The target was small ribosomal subunit protein bS20 from the Terrabacteria group.

Target sequence: MPNIKSVIKDVKRSRQRQLRNQAAKSQIKTFVKKARTVIADTTADQATVTTTVSKTVSVIDKAWKRGIIHKNAANRRKSRLQKRVNAAKAAATA

Starting nanobody (VHH), numbered sequentially along the chain: QVQLVESGGALVQPGGSLRLSCAASGFTDDDDSYRWYRQAPGKEREWVAYIDTGIDVISYEDSVKGRFTISRDDARNTVYLQMNSLKPEDTAVYYCAKLVRGVGGGVYYSWGQGTQVTVSS

Here is the predicted structure of the unmutated complex.
Amino acid sequence: MPNIKSVIKDVKRSRQRQLRNQAAKSQIKTFVKKARTVIADTTADQATVTTTVSKTVSVIDKAWKRGIIHKNAANRRKSRLQKRVNAAKAAATA
Amino acid sequence: QVQLVESGGALVQPGGSLRLSCAASGFTDDDDSYRWYRQAPGKEREWVAYIDTGIDVISYEDSVKGRFTISRDDARNTVYLQMNSLKPEDTAVYYCAKLVRGVGGGVYYSWGQGTQVTVSS
């Protein structure tokens, strides 16, 4: 039968981990949203698009390396973002 | 209503410095991004600099890198463009711009009136 102090410590550590994970997932959502907005902006300069996408990929990769999201989720998010970049480039050259 | 007001444009000699300001008011969305554009006589408006403090993104057009610095003072809701080592080719009307999402979901730029920067001997 685990002692009460050990159970309380485990609950506190689990709560702290949950808050960290929620913050990281929220950060990914914010960066992806802003990257999609910049990609869709037909007047945006390529330097802005490149920088914003690069930072967004970095945020996703850091969350994966920290164990917050799975590799498949990280790869899917990066792939979807790159597809949007490619589609925007194709529309600009048409 | 949303409003952007540029100021600080002046006549300066080559090699001089100038700081432009853009005061923003009336914006209710959560977009932290601002843009500087410029338009020289007889030319199309061109992008100069971008800032988004919400994701710590700053970028510059190649010809101004190392000479121009964009920054934002959230307390004053003001964006700045510090221009150093000014050249005659920097002569233009400078515009501050913000991307605005309309009621129907469409996206458009809100522009200021512009401020004239002239770099000549």

Every structure and effect described here rests on a computed assessment of the interface, not on measurement.

## Step 1: D30→W + Y50→S + I55→F

In the starting binder, D30 in CDR1 grazed target K34, while in CDR2, Y50 rested on target T48 and I55 on target F31 and K34. Replacing all three was predicted to be very harmful, leaving no reliable model of the complex. Serine may have removed useful packing, or the new aromatics may have crowded K34.

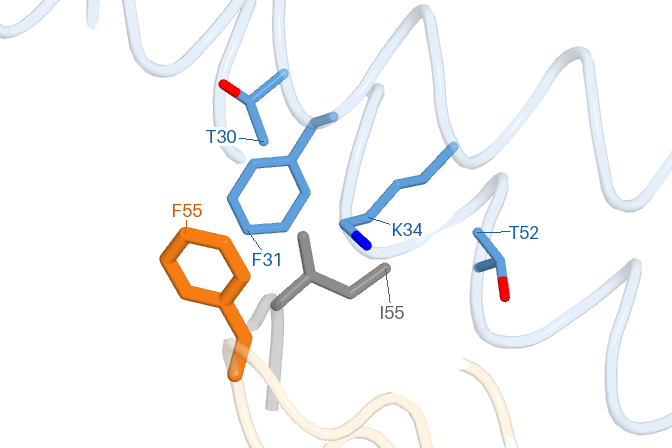
I55→F overlaid on the earlier pose near target F31 and K34, with the old side chain gray, the new one orange and target residues blue. Dashes in these pictures mark polar contacts in a single prediction; the discussion ignores those that don't recur across predictions.

## Step 2: D56→T + S59→Y + Y109→L

Binder D56 made a backbone hydrogen bond to target K55, and S59 touched target A47 and hydrogen-bonded to T48. In CDR3, Y109 packed against and hydrogen-bonded to target D41 and T43. The predicted effect was severely harmful, with no dependable binding pose. Changing two hydrogen-bonding side chains at once probably contributed.

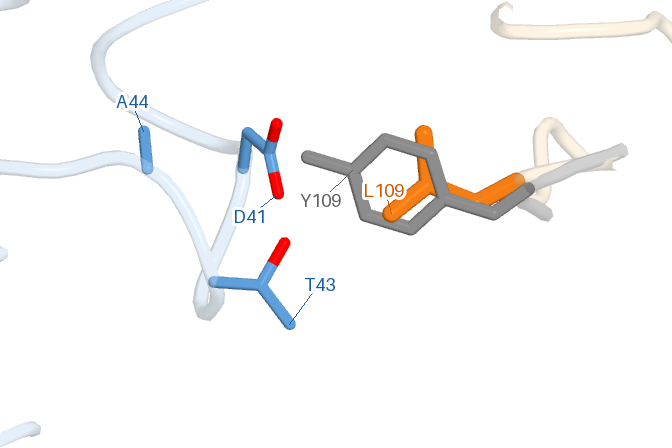
Y109→L overlaid on the earlier pose beside target D41, T43 and A44.

## Step 3: G54→D

G54, in the binder's CDR2, had no stable contact with the target. Aspartate here was predicted to be strongly harmful relative to the starting design, and the binder's placement became uncertain. The contacts offered no explanation, though the loop may have accommodated the new side chain poorly in this particular sequence.

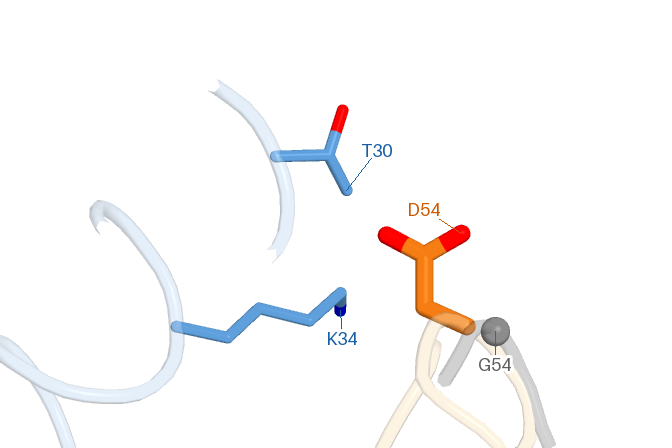
G54→D overlaid on the earlier pose near target T30 and K34.

## Step 4: T53→S + I58→T + R101→A

Binder I58 in CDR2 brushed target T51, while T53 in CDR2 and R101 in CDR3 had no lasting contacts. The combination was predicted to be harmful, so the starting sequence remained the best design so far. No clear pose emerged, and such sparse contacts did not reveal why.

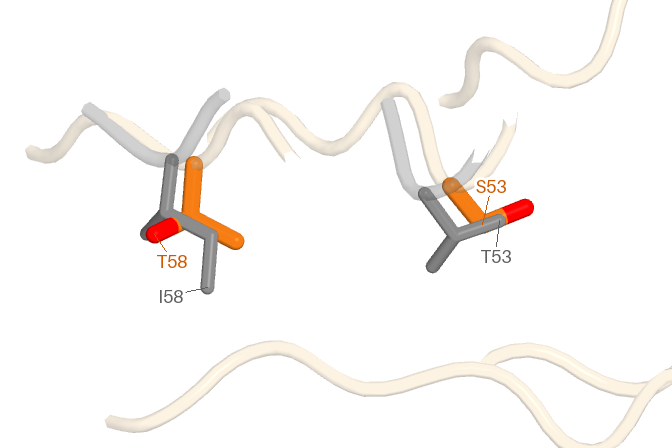
I58→T and T53→S, with no target residue near enough to draw.

## Step 5: D56→G + L99→Q + V100→H

Binder D56 held target K55 through a backbone hydrogen bond. In CDR3, L99 lightly touched target T37 and D41, and V100 had no regular partner. These replacements were predicted to be helpful, and all three were carried forward.

G56 kept the backbone bond, which needs no side chain, Q99 kept the light contacts, and H100 remained unengaged. Elsewhere, binder R35 moved its salt bridge from target D41 to D45, and framework W47 gained a hydrogen bond to D45. Binder Y37 lost its bond to the target T43 backbone, and Y109 stopped packing against D41. The benefit may have come from this shift toward D45, though no single replacement could be credited.

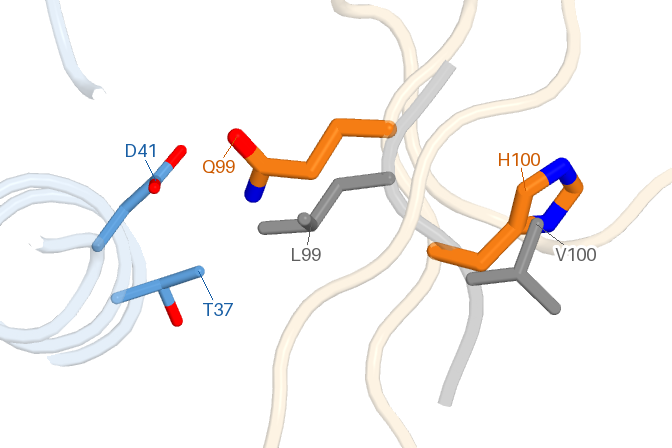
L99→Q and V100→H with target T37 and D41.

## Step 6: R35→Y + D52→E + V57→T

Binder R35 in CDR1 and D52 in CDR2 formed salt bridges with target D45 and K34 respectively, and V57 lay against target T51. Compared with the best design so far, this set was predicted to be very harmful and gave no trustworthy pose. Tyrosine cannot supply arginine's charge, and the longer glutamate may have misaligned the other bridge.

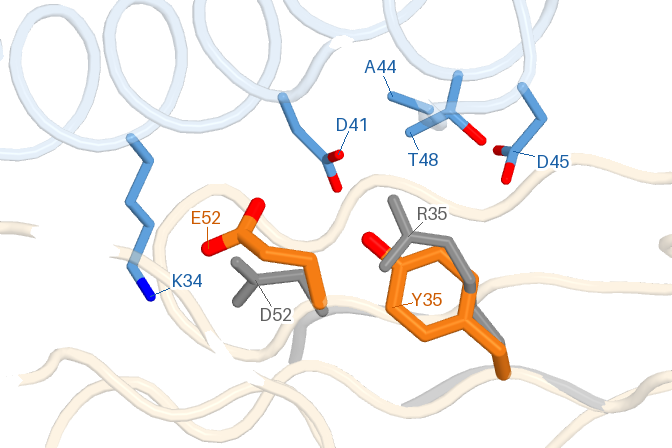
R35→Y and D52→E overlaid on the earlier pose near target K34, D41 and D45.

## Step 7: Y50→T + Q99→R + V107→N

Binder Y50 leaned on target T48, Q99 skimmed T37 and D41, and V107 in CDR3 packed against D41. A large harmful effect was predicted, and the binding position was unresolved. Trading two packing side chains for small polar ones plausibly cost more than an arginine near D41 could return.

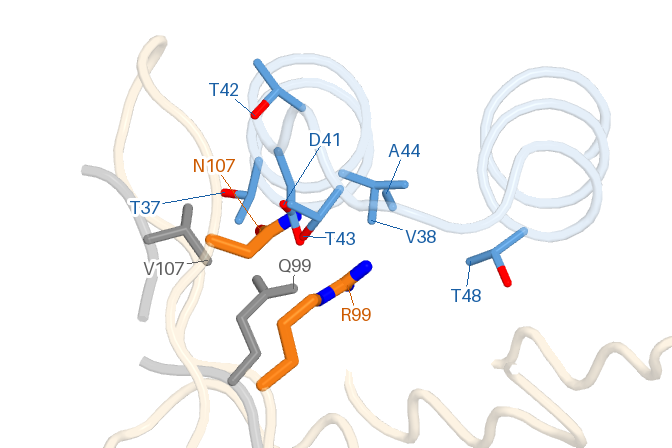
V107→N and Q99→R overlaid on the earlier pose around target T37, D41 and T43.

## Step 8: Y50→N + I55→V + G56→W

In the binder's CDR2, Y50 contacted target T48, I55 contacted F31 and K34, and both I55 and G56 made backbone hydrogen bonds to target K55. The trio came out as highly harmful in the prediction, without a convincing pose. Shrinking two packing residues while putting tryptophan in place of a flexible glycine could have spoiled the loop's fit.

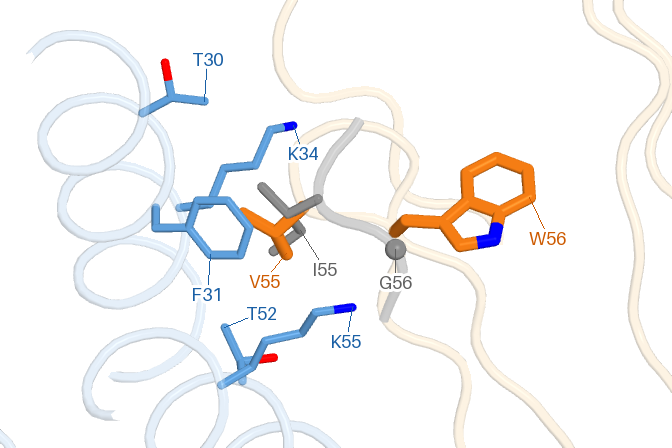
I55→V and G56→W overlaid on the earlier pose near target F31, K34 and K55.

## Step 9: D32→E + D52→T + S59→F

Target K34 had a faint contact with binder D32 in CDR1 and a salt bridge with D52. Binder S59 sat against target A47 and hydrogen-bonded to T48. This step was predicted to be severely harmful, and the binder could not be placed reliably. Threonine lacks the charge for the bridge, and phenylalanine has bulk but no hydroxyl, so either could have been responsible.

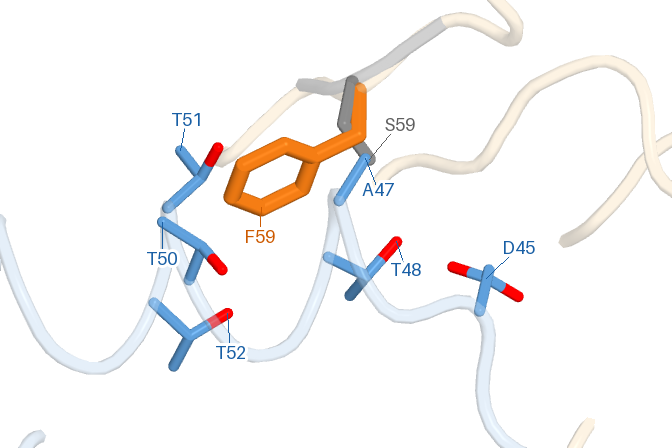
S59→F overlaid on the earlier pose beside target A47, T48 and T51.

## Step 10: Y109→I

Binder Y109 hydrogen-bonded to target D41, a loop residue. This replacement alone was predicted to be very harmful, with no well-defined complex. Isoleucine is shorter and has no side-chain donor for a carboxylate, suggesting that tyrosine's reach, its hydroxyl or both mattered.

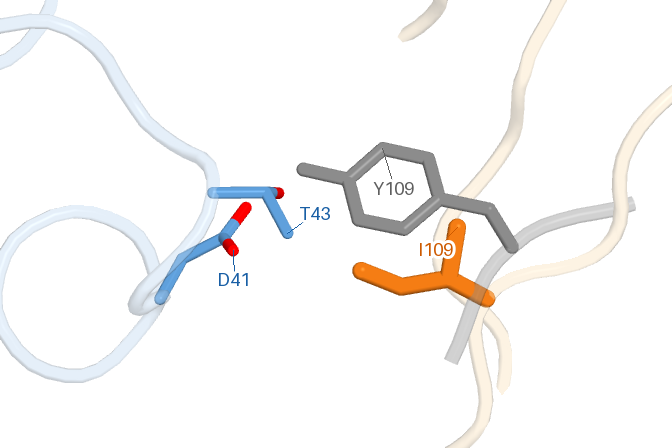
Y109→I with target D41 and T43.

## Step 11: I55→V + V57→W + R101→S

Binder I55 packed against target F31 and K34 and made a backbone bond to K55, V57 touched target T51, and R101 lay near the similarly charged target K33. The prediction was a strongly harmful change with an uncertain pose. Any relief of repulsion was probably outweighed by disturbed CDR2 packing.

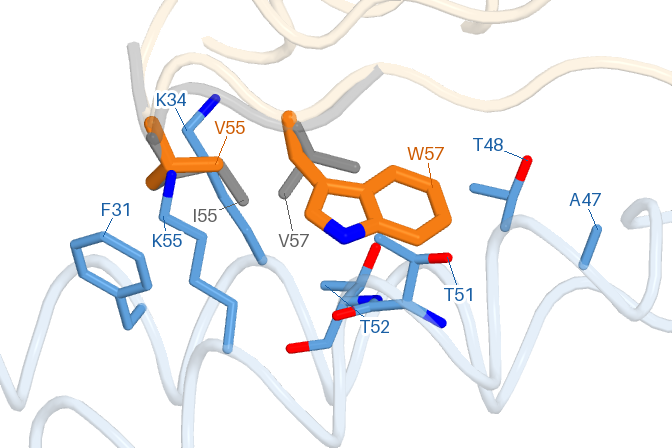
I55→V and V57→W overlaid on the earlier pose near target F31, K34 and T51.

## Step 12: R101→V

Binder R101 still held its positive charge close to target K33. Replacing it by itself was predicted to be helpful, and valine joined the best design so far. V101 made only a glancing contact with target T37, so reduced repulsion seemed a likelier cause than new packing. Alanine and serine had also removed this charge, but their accompanying replacements may have masked any benefit.

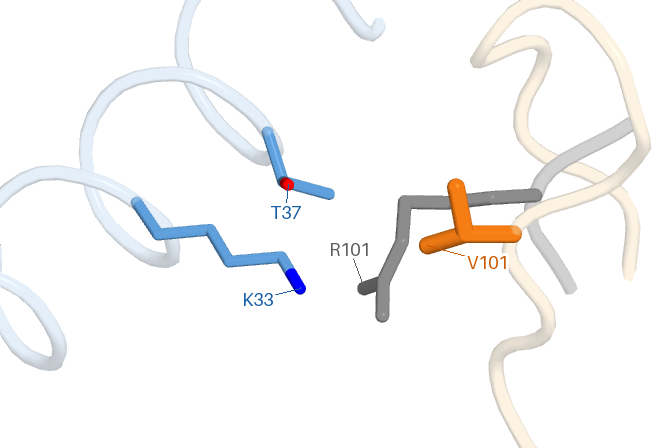
R101→V with target K33 and T37.

## Step 13: I55→T + G56→A + S59→D

Binder I55 rested on target F31 and K34, the backbone at I55 and G56 bonded to target K55, and S59 engaged target A47 and T48. Together the replacements were predicted to be very harmful, and no credible pose remained. Threonine offers F31 less nonpolar surface, alanine restricts the backbone, and aspartate adds charge at a close contact, any of which might have hurt.

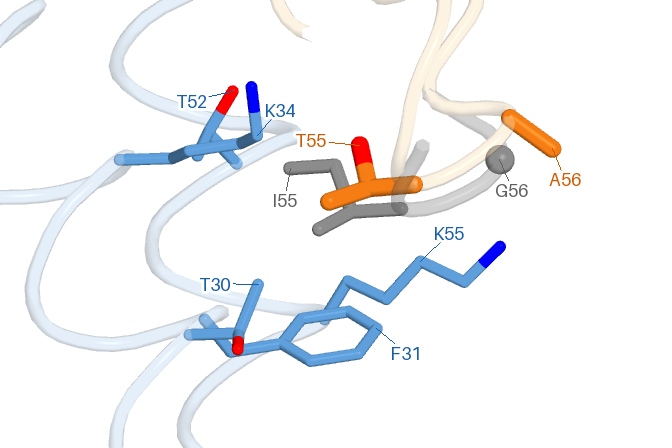
I55→T and G56→A overlaid on the earlier pose near target F31, K34 and K55.

## Step 14: D52→W

Binder D52 both packed against target K34 and formed a salt bridge with it. Tryptophan was predicted to be harmful. Its ring spread over target T30, F31 and K34, and binder V57 gained packing against K55. However, the salt bridge disappeared, as did I55's packing against K34 and G56's backbone bond to K55. The broader contact apparently could not compensate for the lost charge pair and the altered fit of CDR2.

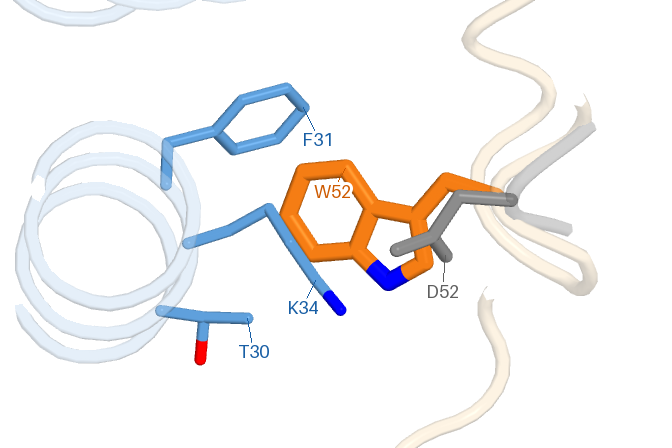
D52→W with target T30, F31 and K34.

## Step 15: R35→H

Binder R35 lay against target D45 and paired with its charge. Histidine was predicted to be severely harmful, leaving the pose in doubt. Being shorter and mostly neutral at physiological pH, it probably could not maintain the salt bridge.

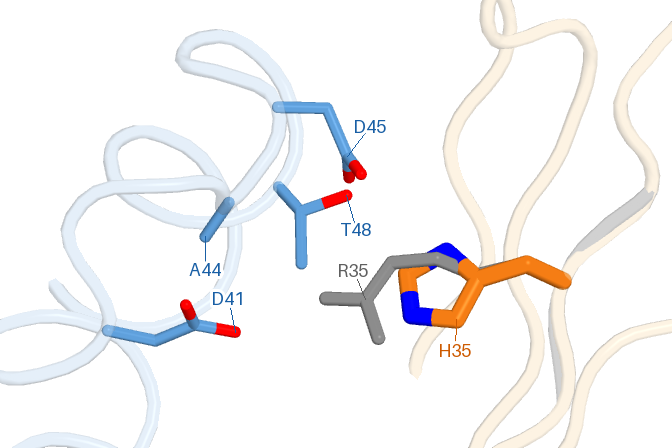
R35→H overlaid on the earlier pose near target D41, D45 and T48.

## Step 16: D32→N + S33→A + G54→D

None of these binder residues, D32 and S33 in CDR1 or G54 in CDR2, consistently touched the target at this point. The combination was predicted to be helpful, and all three replacements were kept.

D54 packed against target K34 and formed a salt bridge with it, N32 grazed the same lysine, and A33 made no stable contact. The bridge was a plausible contributor, yet G54→D alone had been very harmful in step 3. Its value evidently depended on the surrounding sequence. Perhaps removing the binder's D32 and D56 made another negative charge tolerable, or G56 let the loop adjust.

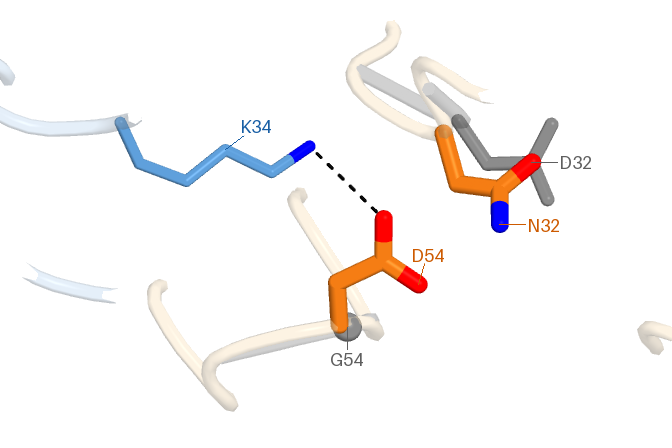
G54→D and D32→N with target K34.

## Step 17: D54→G + G56→S + Q99→L

Binder D54 was salt-bridged to target K34, G56 made its backbone bond to K55, and Q99 brushed target T37 and V38. This step was predicted to be strongly harmful.

G54 lost the contact with K34, whereas S56 kept the backbone bond and L99 packed against T37. Binder R35 gained a bridge to target D41 and Y109 a hydrogen bond to T43, while W47 lost its packing against A47. Losing the K34 bridge was a likely cost, although the other replacements may have shifted the fit too.

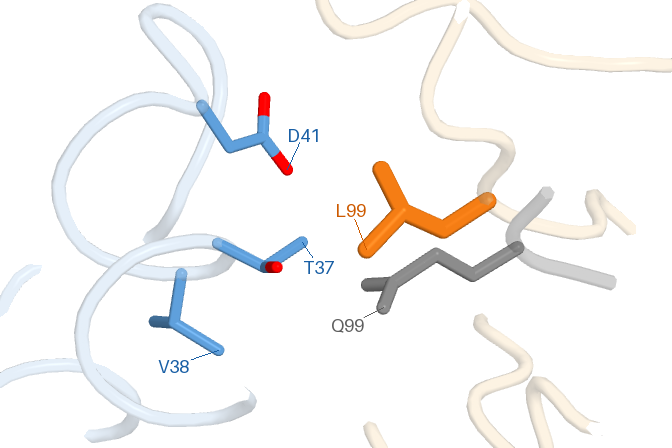
Q99→L with target T37, V38 and D41.

## Step 18: D31→E + V107→Y + Y109→Q

Binder D31 in CDR1 formed a salt bridge with target K34. V107 and Y109 both packed against target D41, with Y109 also hydrogen-bonding to it. The predicted result was very harmful.

E31 preserved the bridge, and Y107 packed against target A40 and D41 and formed backbone-directed hydrogen bonds there. Q109, however, only skimmed target T43. In line with step 10, losing Y109 was the likeliest problem, and a tyrosine two positions away apparently could not substitute.

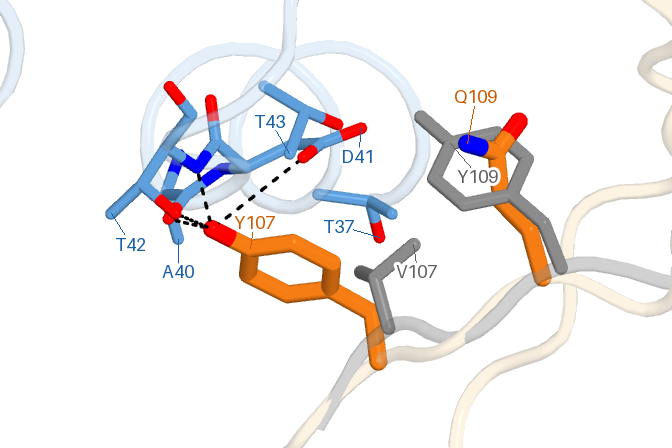
V107→Y and Y109→Q with target A40, D41 and T43.

## The final design and what the target wants

The best design overall came from step 16 and carried D32→N + S33→A + G54→D + D56→G + L99→Q + V100→H + R101→V. Together these were predicted to be very helpful relative to the start, and the interface was modelled with confidence.

Final sequence: QVQLVESGGALVQPGGSLRLSCAASGFTDDDNAYRWYRQAPGKEREWVAYIDTDIGVISYEDSVKGRFTISRDDARNTVYLQMNSLKPEDTAVYYCAKQHVGVGGGVYYSWGQGTQVTVSS

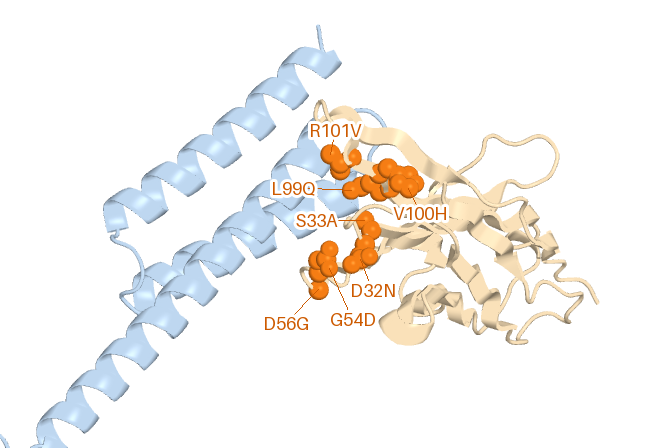
The final complex, with the target pale blue, the binder pale orange and side chains that differ from the start as orange spheres.

The predictions favored matching charges on both sides of the site. Target K34, on a helix, took acidic partners at binder positions 31, 52 and 54, although D54 was favored only alongside other replacements. The target's acidic loop took the long, positive R35 and the hydrogen-bonding W47 at D45, and Y109 with V107 at D41. Single replacements gave the clearest support for keeping binder R35, D52 and Y109, and for neutral valine over arginine at 101, near target K33.

Along the helices, the favored binder kept aromatic Y50 against target T48, aliphatic I55 against F31 and K34, V57 against T51, and the small hydroxyl side chain of S59 at A47 and T48. Glycine sufficed at 56, where the backbone bonded to target K55. These preferences were less certain because the positions changed only in combinations.

The predictions argued against adding bulk in CDR2, trimming its packing residues, placing positive charge near target K33, or trading a salt bridge or Y109's hydrogen bond for more contact surface.